Biochemist: The target is RsfS, the ribosomal silencing factor from Bacillota, and the binder is a nanobody. Both are numbered sequentially, with no antibody scheme.

Target: MDTENFKNEIVEVLKEKKAKDLISIEVRDVTTLTDYFVICTGTSDRHRKSMADDVQEKAEALGMTVSMPVEGYNQSKWILIDCMDVVVNIFEKETRSRYNLEKLWSDGVLEEIRENNKEEKK

Starting nanobody: QLQLVESGGGLVQAGGSMRLSCAASGTIGNFILGWHRQAPGKQRELVARIRSGGSTYDDSVKGRFTISRDNTKNTVYLQMNSLKVEDTAVYYCAAATLSSWLYEGNGGEYWGQGTQVTVSS

Co-folded model of the target and the binder:
């Protein structure tokens, strides 16, 4: 599967799960670690864990490899799901502000995720 | 807190093979592990990286080098085949959690001291 299409499928899972402040950052030209960061906020431990579970299930259904164990799952302040070419970050709100990955990775290409399709790229 | 010690380097003729080992002082299962190298006058570069989901290689070593790990021995390996003179470098073992890679941006939280690999023609 094309990495951008995989990233879009993950974003749709997070939208369905009501993720807050959902963004993606394309970083393939900035780092060798991955092609995309997906970043969002969950409102409770259960919400963040549920999003993480659904992301893992979707990735596996698409035939993508997920690195295990999932970092941060138990504490649920910053859950990191490593899908190799896409790294998904599910934050608690205050923790997200502390790490501020958006600023740290500002050399990447940022996309804010919205409900209607006219705001999606291409 | 995690210590990494490389071994297995030395002198080898071009076309030969060599295996590097990196012994960790503790459990490595949750780390992203890698081998980097630094040739004289050049910057350190990633050679290979292993995560539980798979391995990634620099284009210059694909098909010739294999990274692997043995979690029961807390050891990561680099098998180097079909060695070329341009593979001559100090090879460093590195480990990091995913969060450390994202937050620090450099891909290495813990580093070994390095082992010299010299490929002669």
């Amino acid at each position: 599967m094309d990495t951008e299409n995989f990233k879009n499928e993950i974003v749709e899972v997070l939208k369905e799960k009501k993720a807050k402040d959902l963004i993606s950052i394309e970083v393939r030209d900035v780092t060798t670690l991955t092609d995309y960061f997906v970043i969002c906020t969950g409102t409770s431990d259960r919400h963040r864990k549920s999003m993480a579970d659904d992301v893992q299930e979707k990735a596996e259904a698409l035939g993508m490899t997920v690195s295990m164990p999932v970092e941060g799952y138990n504490q649920s302040k910053w859950i990191l799901i490593d899908c190799m070419d896409v790294v998904v970050n599910i934050f608690e709100k205050e923790t997200r502000s502390r790490y501020n990955l958006e600023k740290l990775w500002s050399d990447g290409v940022l996309e804010e995720i919205r409900e209607n399709n006219k705001e999606e790229k291409k | 807190q995690l210590q990494l010690v490389e071994s297995g380097g030395g002198l080898v003729q071009a076309g030969g093979s060599m295996r590097l080992s990196c012994a960790a002082s503790g459990t490595i299962g949750n780390f992203i592990l890698g081998w980097h190298r630094q040739a004289p006058g050049k910057q350190r570069e990633l050679v290979a990286r292993i995560r539980s989901g798979g391995s990634t290689y620099d284009d210059s070593v694909k098909g010739r080098f294999t990274i692997s790990r043995d979690n029961t021995k807390n050891t990561v390996y680099l098998q180097m085949n079909s060695l070329k003179v341009e593979d001559t470098a100090v090879y460093y073992c590195a480990a990091a959690t995913l969060s450390s890679w994202l937050y620090e941006g450099n891909g290495g939280e813990y580093w070994g001291q390095g082992t010299q690999v010299t490929v002669s023609s």

What is the site like?

Structural biologist: It spans strands, loops and helices, mixing hydrophobic side chains with acidic ones. All structures and binding outcomes here are computed predictions, not laboratory measurements.

Biochemist: How does the first round, R49K with G54N, compare with the start?

Structural biologist: It is predicted to bind worse. In CDR2, R49 hydrogen-bonds to target T32 and its backbone, whereas lysine hardly reaches it. N54 adds packing against target M84, apparently too little to compensate.

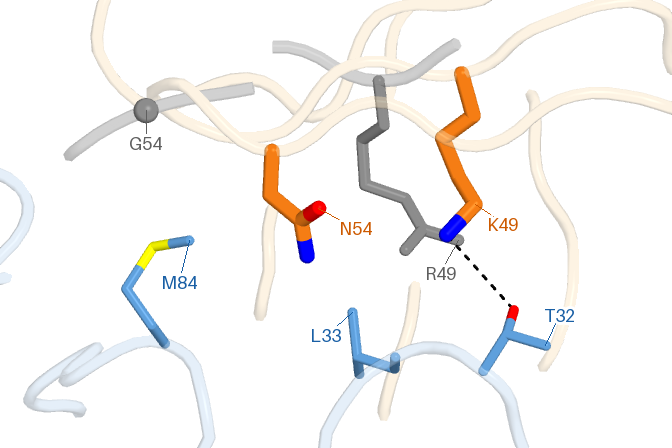
R49K and G54N near target T32, L33 and M84, with old side chains gray, new ones orange and target residues blue. In every panel, a dashed line is a polar contact in that particular model; some don't hold up in repeat predictions, and the text doesn't count them.

Biochemist: What about L98H, in CDR3?

Structural biologist: That replacement is expected to hurt. Leucine rests against target L80, D82 and V87. Histidine adds hydrogen bonds to target E71 and D82 but loses V87, and binder S99 leaves target L80. Hydrophobic fit seems to matter more here.

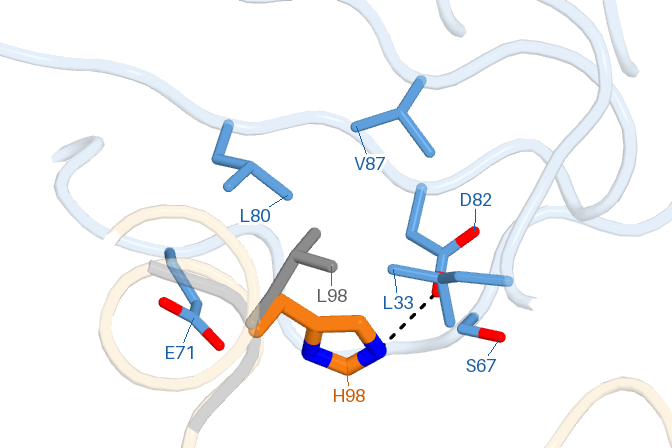
L98H among target E71, L80, D82 and V87.

Biochemist: And S99R?

Structural biologist: It is expected to reduce affinity. Serine hydrogen-bonds to target E71 through both backbone and side chain, and sits against target W78 and L80. Arginine gains a salt bridge to E71 but gives up those bonds and L80, suggesting that a small residue fits better.

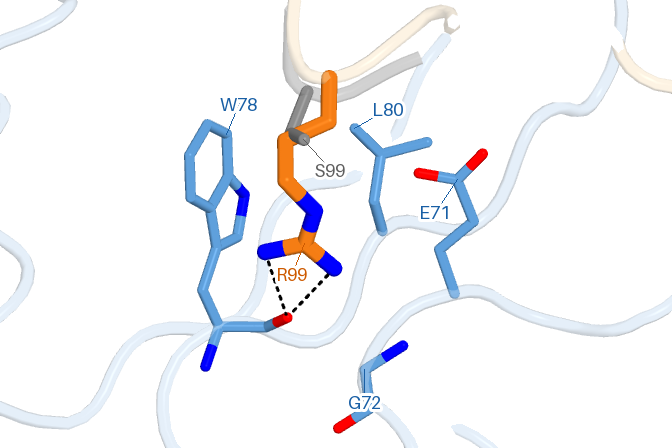
S99R beside target E71, W78 and L80.

Biochemist: What do S52G, S99A and L102Y do together?

Structural biologist: The variant is predicted to bind far worse, with no reliable placement. It removes the serine hydroxyls that bond to target M68 and E71, and enlarges a leucine lying against target L33 and F37. Any of these could be responsible.

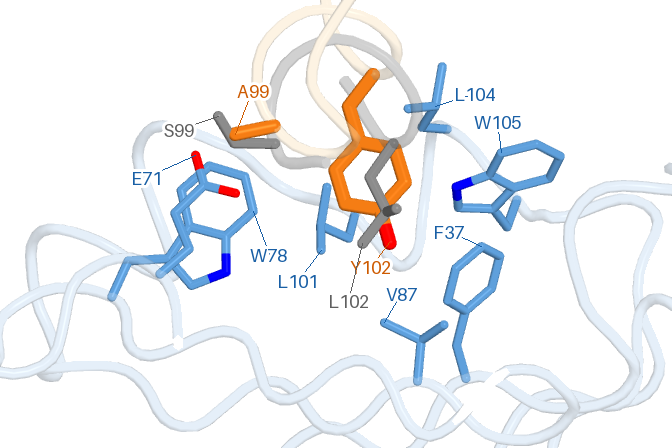
L102Y and S99A near target F37, E71, W78 and W105.

Biochemist: How does N30S fare, in CDR1?

Structural biologist: Predicted binding is about the same. Asparagine leans on target P69 and serine only grazes it, so that contact seems dispensable. The starting design remains the current lead.

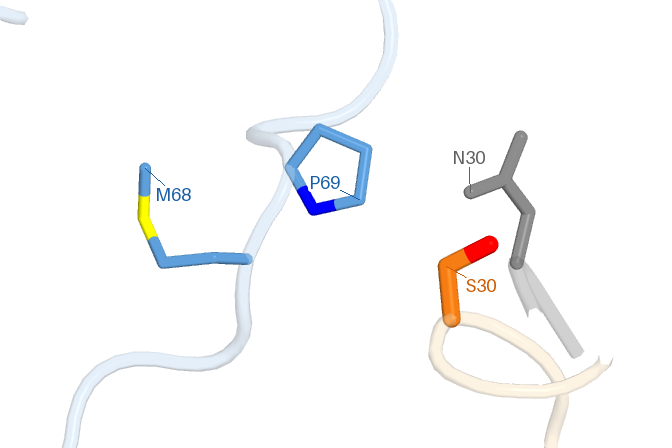
N30S beside target M68 and P69.

Biochemist: And R51W with S52I?

Structural biologist: The pair is expected to hurt greatly, leaving the pose uncertain. R51 forms a salt bridge with target D82, bonds to the target's L33 backbone and lies against L33 and M84. Tryptophan lacks the charge, and isoleucine cannot reproduce serine's bond to the target's M68 backbone.

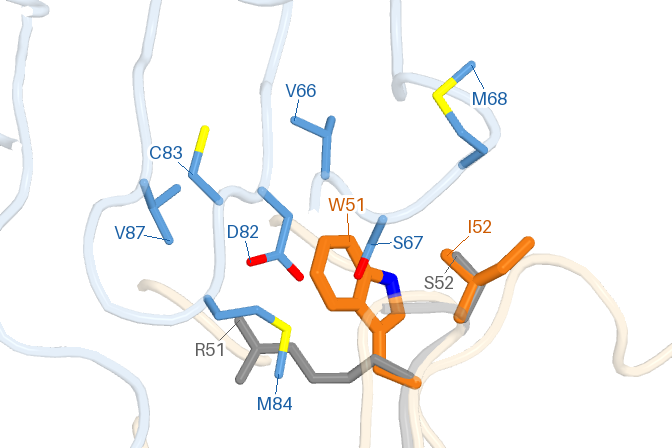
R51W and S52I laid onto the earlier pose, near target S67, M68, D82 and M84.

Biochemist: What about R51H and S99H?

Structural biologist: They are expected to reduce affinity sharply, and no dependable pose emerges. Histidine, shorter than arginine and mostly neutral, probably serves target D82 poorly, and it may crowd serine's place by target E71.

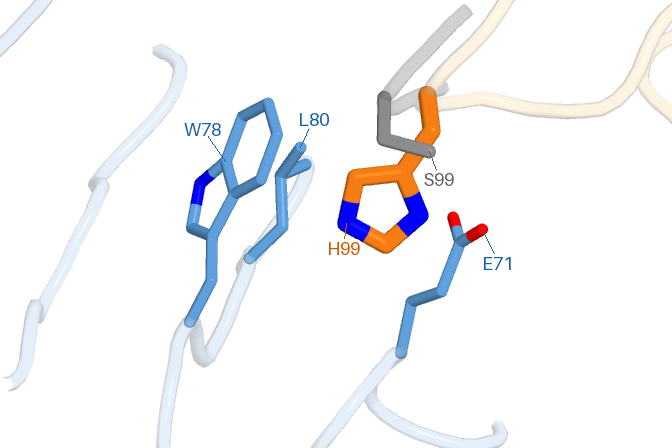
S99H near target E71, W78 and L80.

Biochemist: What does R51D do alone?

Structural biologist: It is predicted to bind far worse. Its contacts cannot be assigned, but replacing the partner of target D82 with a short acid plausibly turns attraction into repulsion and sacrifices packing.

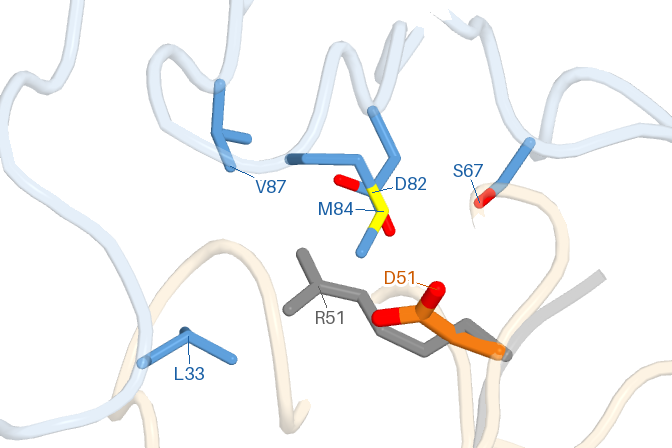
R51D laid onto the earlier pose, near target L33, D82 and M84.

Biochemist: And R51E with G105N?

Structural biologist: This pair is expected to hurt. Glutamate reaches target S67 and M84 but puts negative charge near target D82, whose salt bridge passes to binder R49. N105 gains packing against target L104 and W105. Either gain might explain why the loss is smaller than with aspartate.

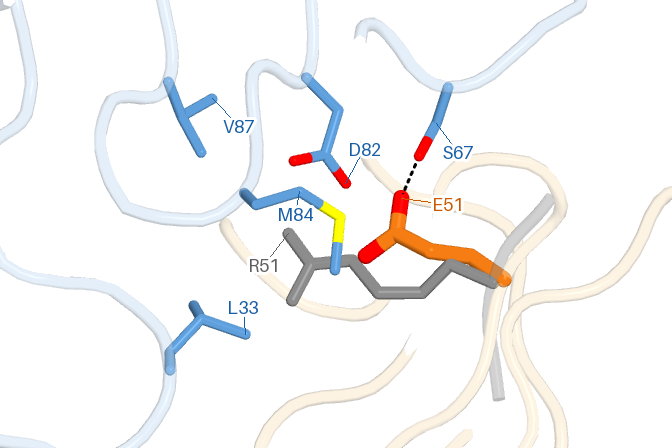
R51E beside target S67, D82 and M84.

Biochemist: How about R51Q, S52G and T97Q?

Structural biologist: A large reduction in affinity is expected. Q51 hydrogen-bonds to target D82 without a salt bridge, and G52 loses serine's contacts with target S67 and M68. Binder position 97 only skims target E71 either way.

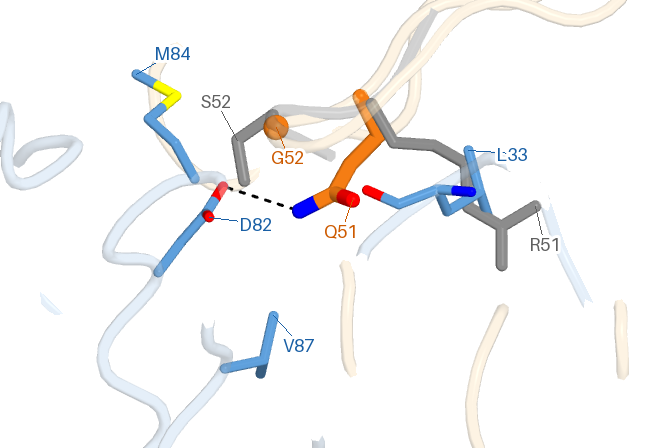
R51Q and S52G near target D82 and M84, with the old binder laid onto the new pose.

Biochemist: And S52G, T97S and L102Y?

Structural biologist: That variant is predicted to bind far worse and has no trustworthy pose. Both rounds combining S52G and L102Y fare alike, perhaps from losing the bond to target M68 or crowding target F37, but neither replacement is tested alone.

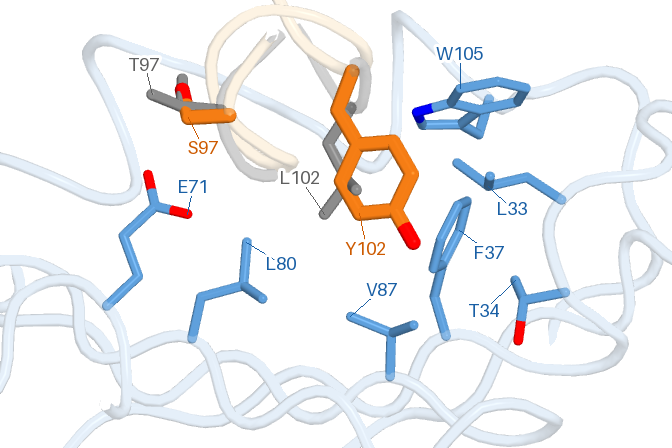
L102Y and T97S near target L33, F37, E71 and W105.

Biochemist: What happens with L102I?

Structural biologist: It is predicted to bind better and becomes the current lead. Isoleucine keeps the contact with target F37 and the backbone bond to target W105, while trading packing against target L33 for L101 and W105. Its branching seems to suit this hydrophobic patch.

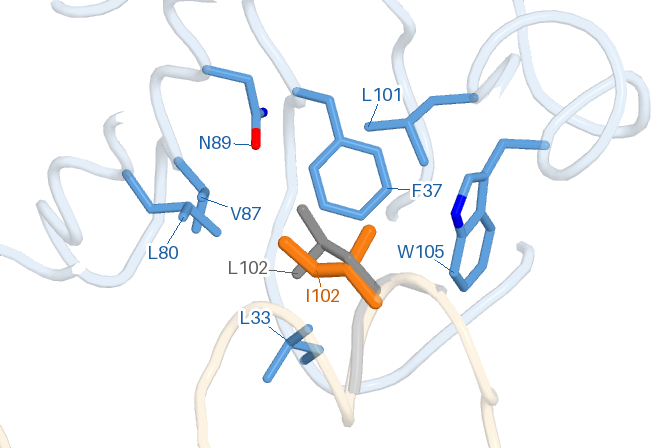
L102I among target L33, F37, L101 and W105.

Biochemist: On that lead, what about R51L, T97N and L98H?

Structural biologist: They are expected to hurt badly, and the pose is unresolved. Leucine cannot form a salt bridge with target D82, and L98H is already unfavorable alone. Binder T97 has little contact to lose.

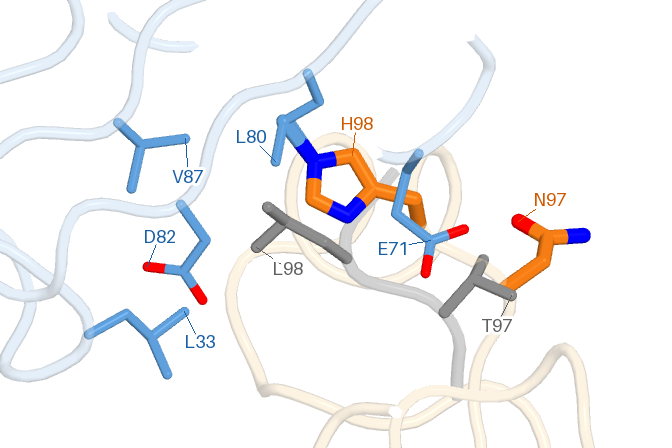
L98H and T97N near target E71, L80 and D82.

Biochemist: And I32L with Y103L?

Structural biologist: The pair is expected to enhance affinity, and both join the current lead. Binder Y103 lies against target Y99, while L103 reaches target W78 as well. Binder position 32 only brushes target L33 before and after. The added packing is a plausible cause, though it is not isolated.

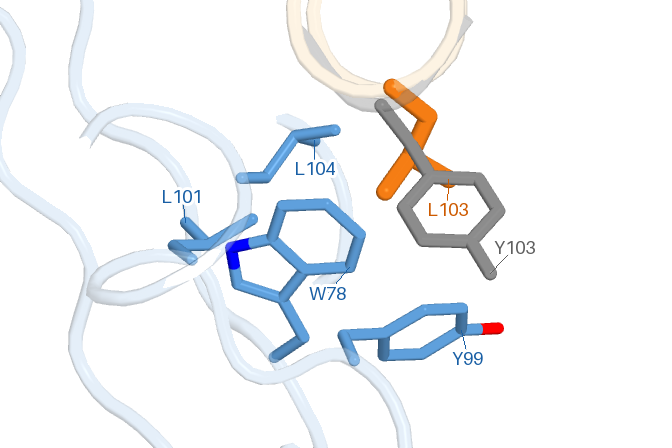
Y103L beside target W78 and Y99.

Biochemist: How do T56I, A96G and E104P fare?

Structural biologist: They are expected to help, and all are carried forward. None of the old residues has steady contact. Now I56 packs against target T32 and M84, and P104 against target L104, while G96 stays out of contact. Binder L46 also engages target T32 and L33, although R49 loses its bonds to T32. Broader hydrophobic coverage may explain the shared gain.

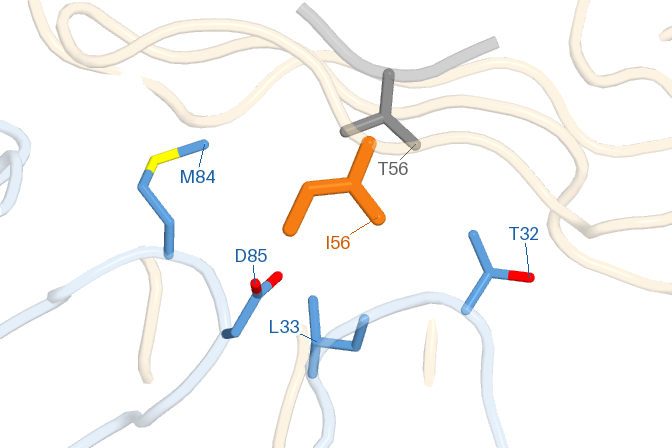
T56I near target T32 and M84.

Biochemist: What about G54V and D58T?

Structural biologist: The result is predicted to bind far worse than the current lead. Valine meets target T65 and M84, but binder S52 and G53 lose their backbone bonds to target S67. Threonine also drops aspartate's hydrogen bond to target T32. The extra packing apparently cannot repay those losses.

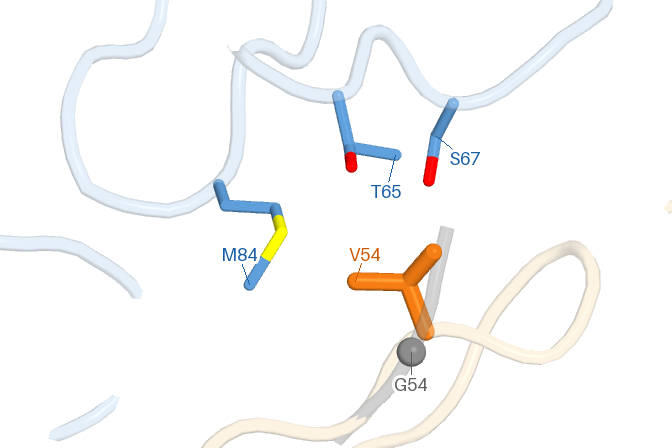
G54V near target T65, S67 and M84.

Biochemist: And G53L with L103I?

Structural biologist: They are expected to reduce affinity greatly. L53 touches target V66 and M84 but loses glycine's backbone bond to target S67. I103 keeps target W78 and Y99 and adds L101 and L104. I suspect a disturbed CDR2 turn, but the effects cannot be separated.

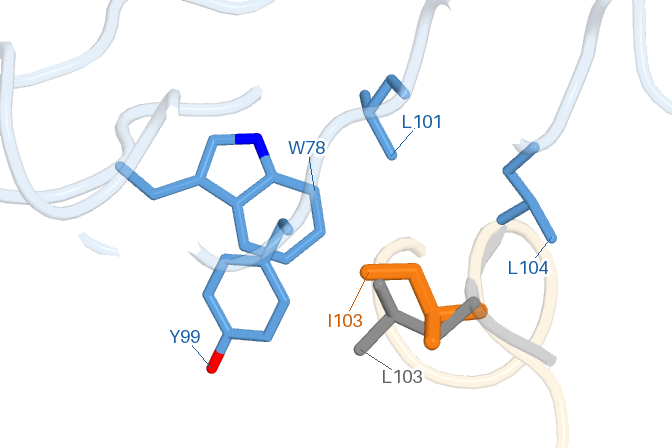
L103I among target W78, Y99, L101 and L104.

Biochemist: What do L32F, R51K and S52I do?

Structural biologist: Together they are expected to hurt severely. F32 gains packing against target L33, but lysine, despite its charge, loses arginine's bridge to target D82. I52 lies against target M84 without serine's bonds to target S67 and M68. Positive charge alone seems insufficient at binder position 51.

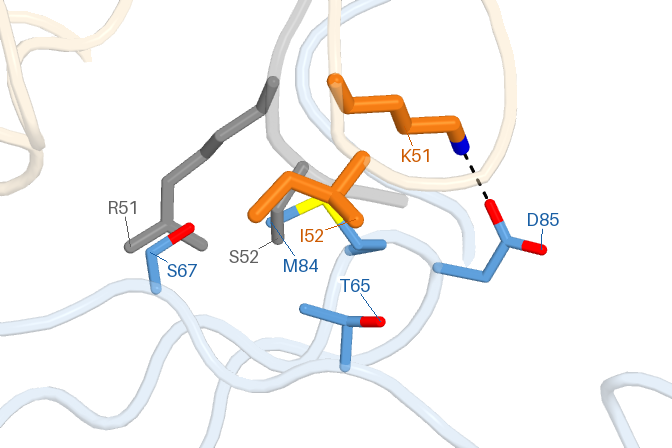
R51K and S52I near target S67, M84 and D85, with the old binder laid onto the new pose.

Biochemist: Which design is best overall?

Structural biologist: The one carrying I32L, T56I, A96G, L102I, Y103L and E104P. It is predicted to bind far better than the start, with a confidently modelled interface.

Its sequence: QLQLVESGGGLVQAGGSMRLSCAASGTIGNFLLGWHRQAPGKQRELVARIRSGGSIYDDSVKGRFTISRDNTKNTVYLQMNSLKVEDTAVYYCAAGTLSSWILPGNGGEYWGQGTQVTVSS

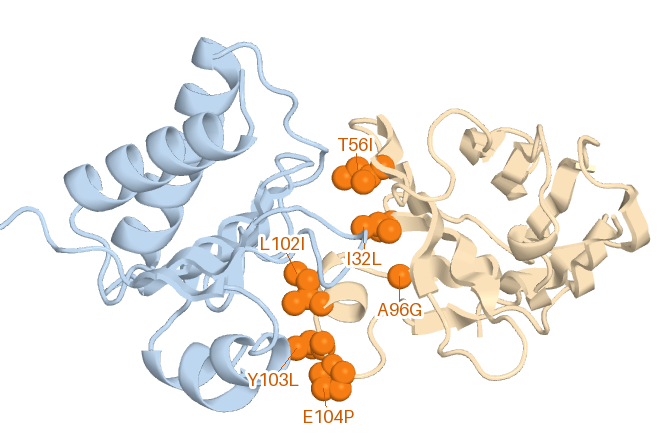
The final complex, with the target pale blue, the binder pale orange and side chains that differ from the start as orange spheres.

Biochemist: So what does this target want from a binder?

Structural biologist: The predictions favor arginine at binder position 51, facing target D82, with R49 alongside. They favor small residues where hydrogen bonds form at close range: binder S52 and G53 against target S67 and M68, and binder S99 against target E71.

Around these, they favor nonpolar, nonaromatic side chains: L98 on target L80, I102 on target F37 and W105, and, with less direct evidence, L103 by target W78 and Y99, I56 by target T32 and M84, and P104 on target L104.

They argue against replacing binder R51, putting histidine at 98 or enlarging 99. Combinations that add bulk at binder positions 52 to 54, or tyrosine at 102, are also disfavored.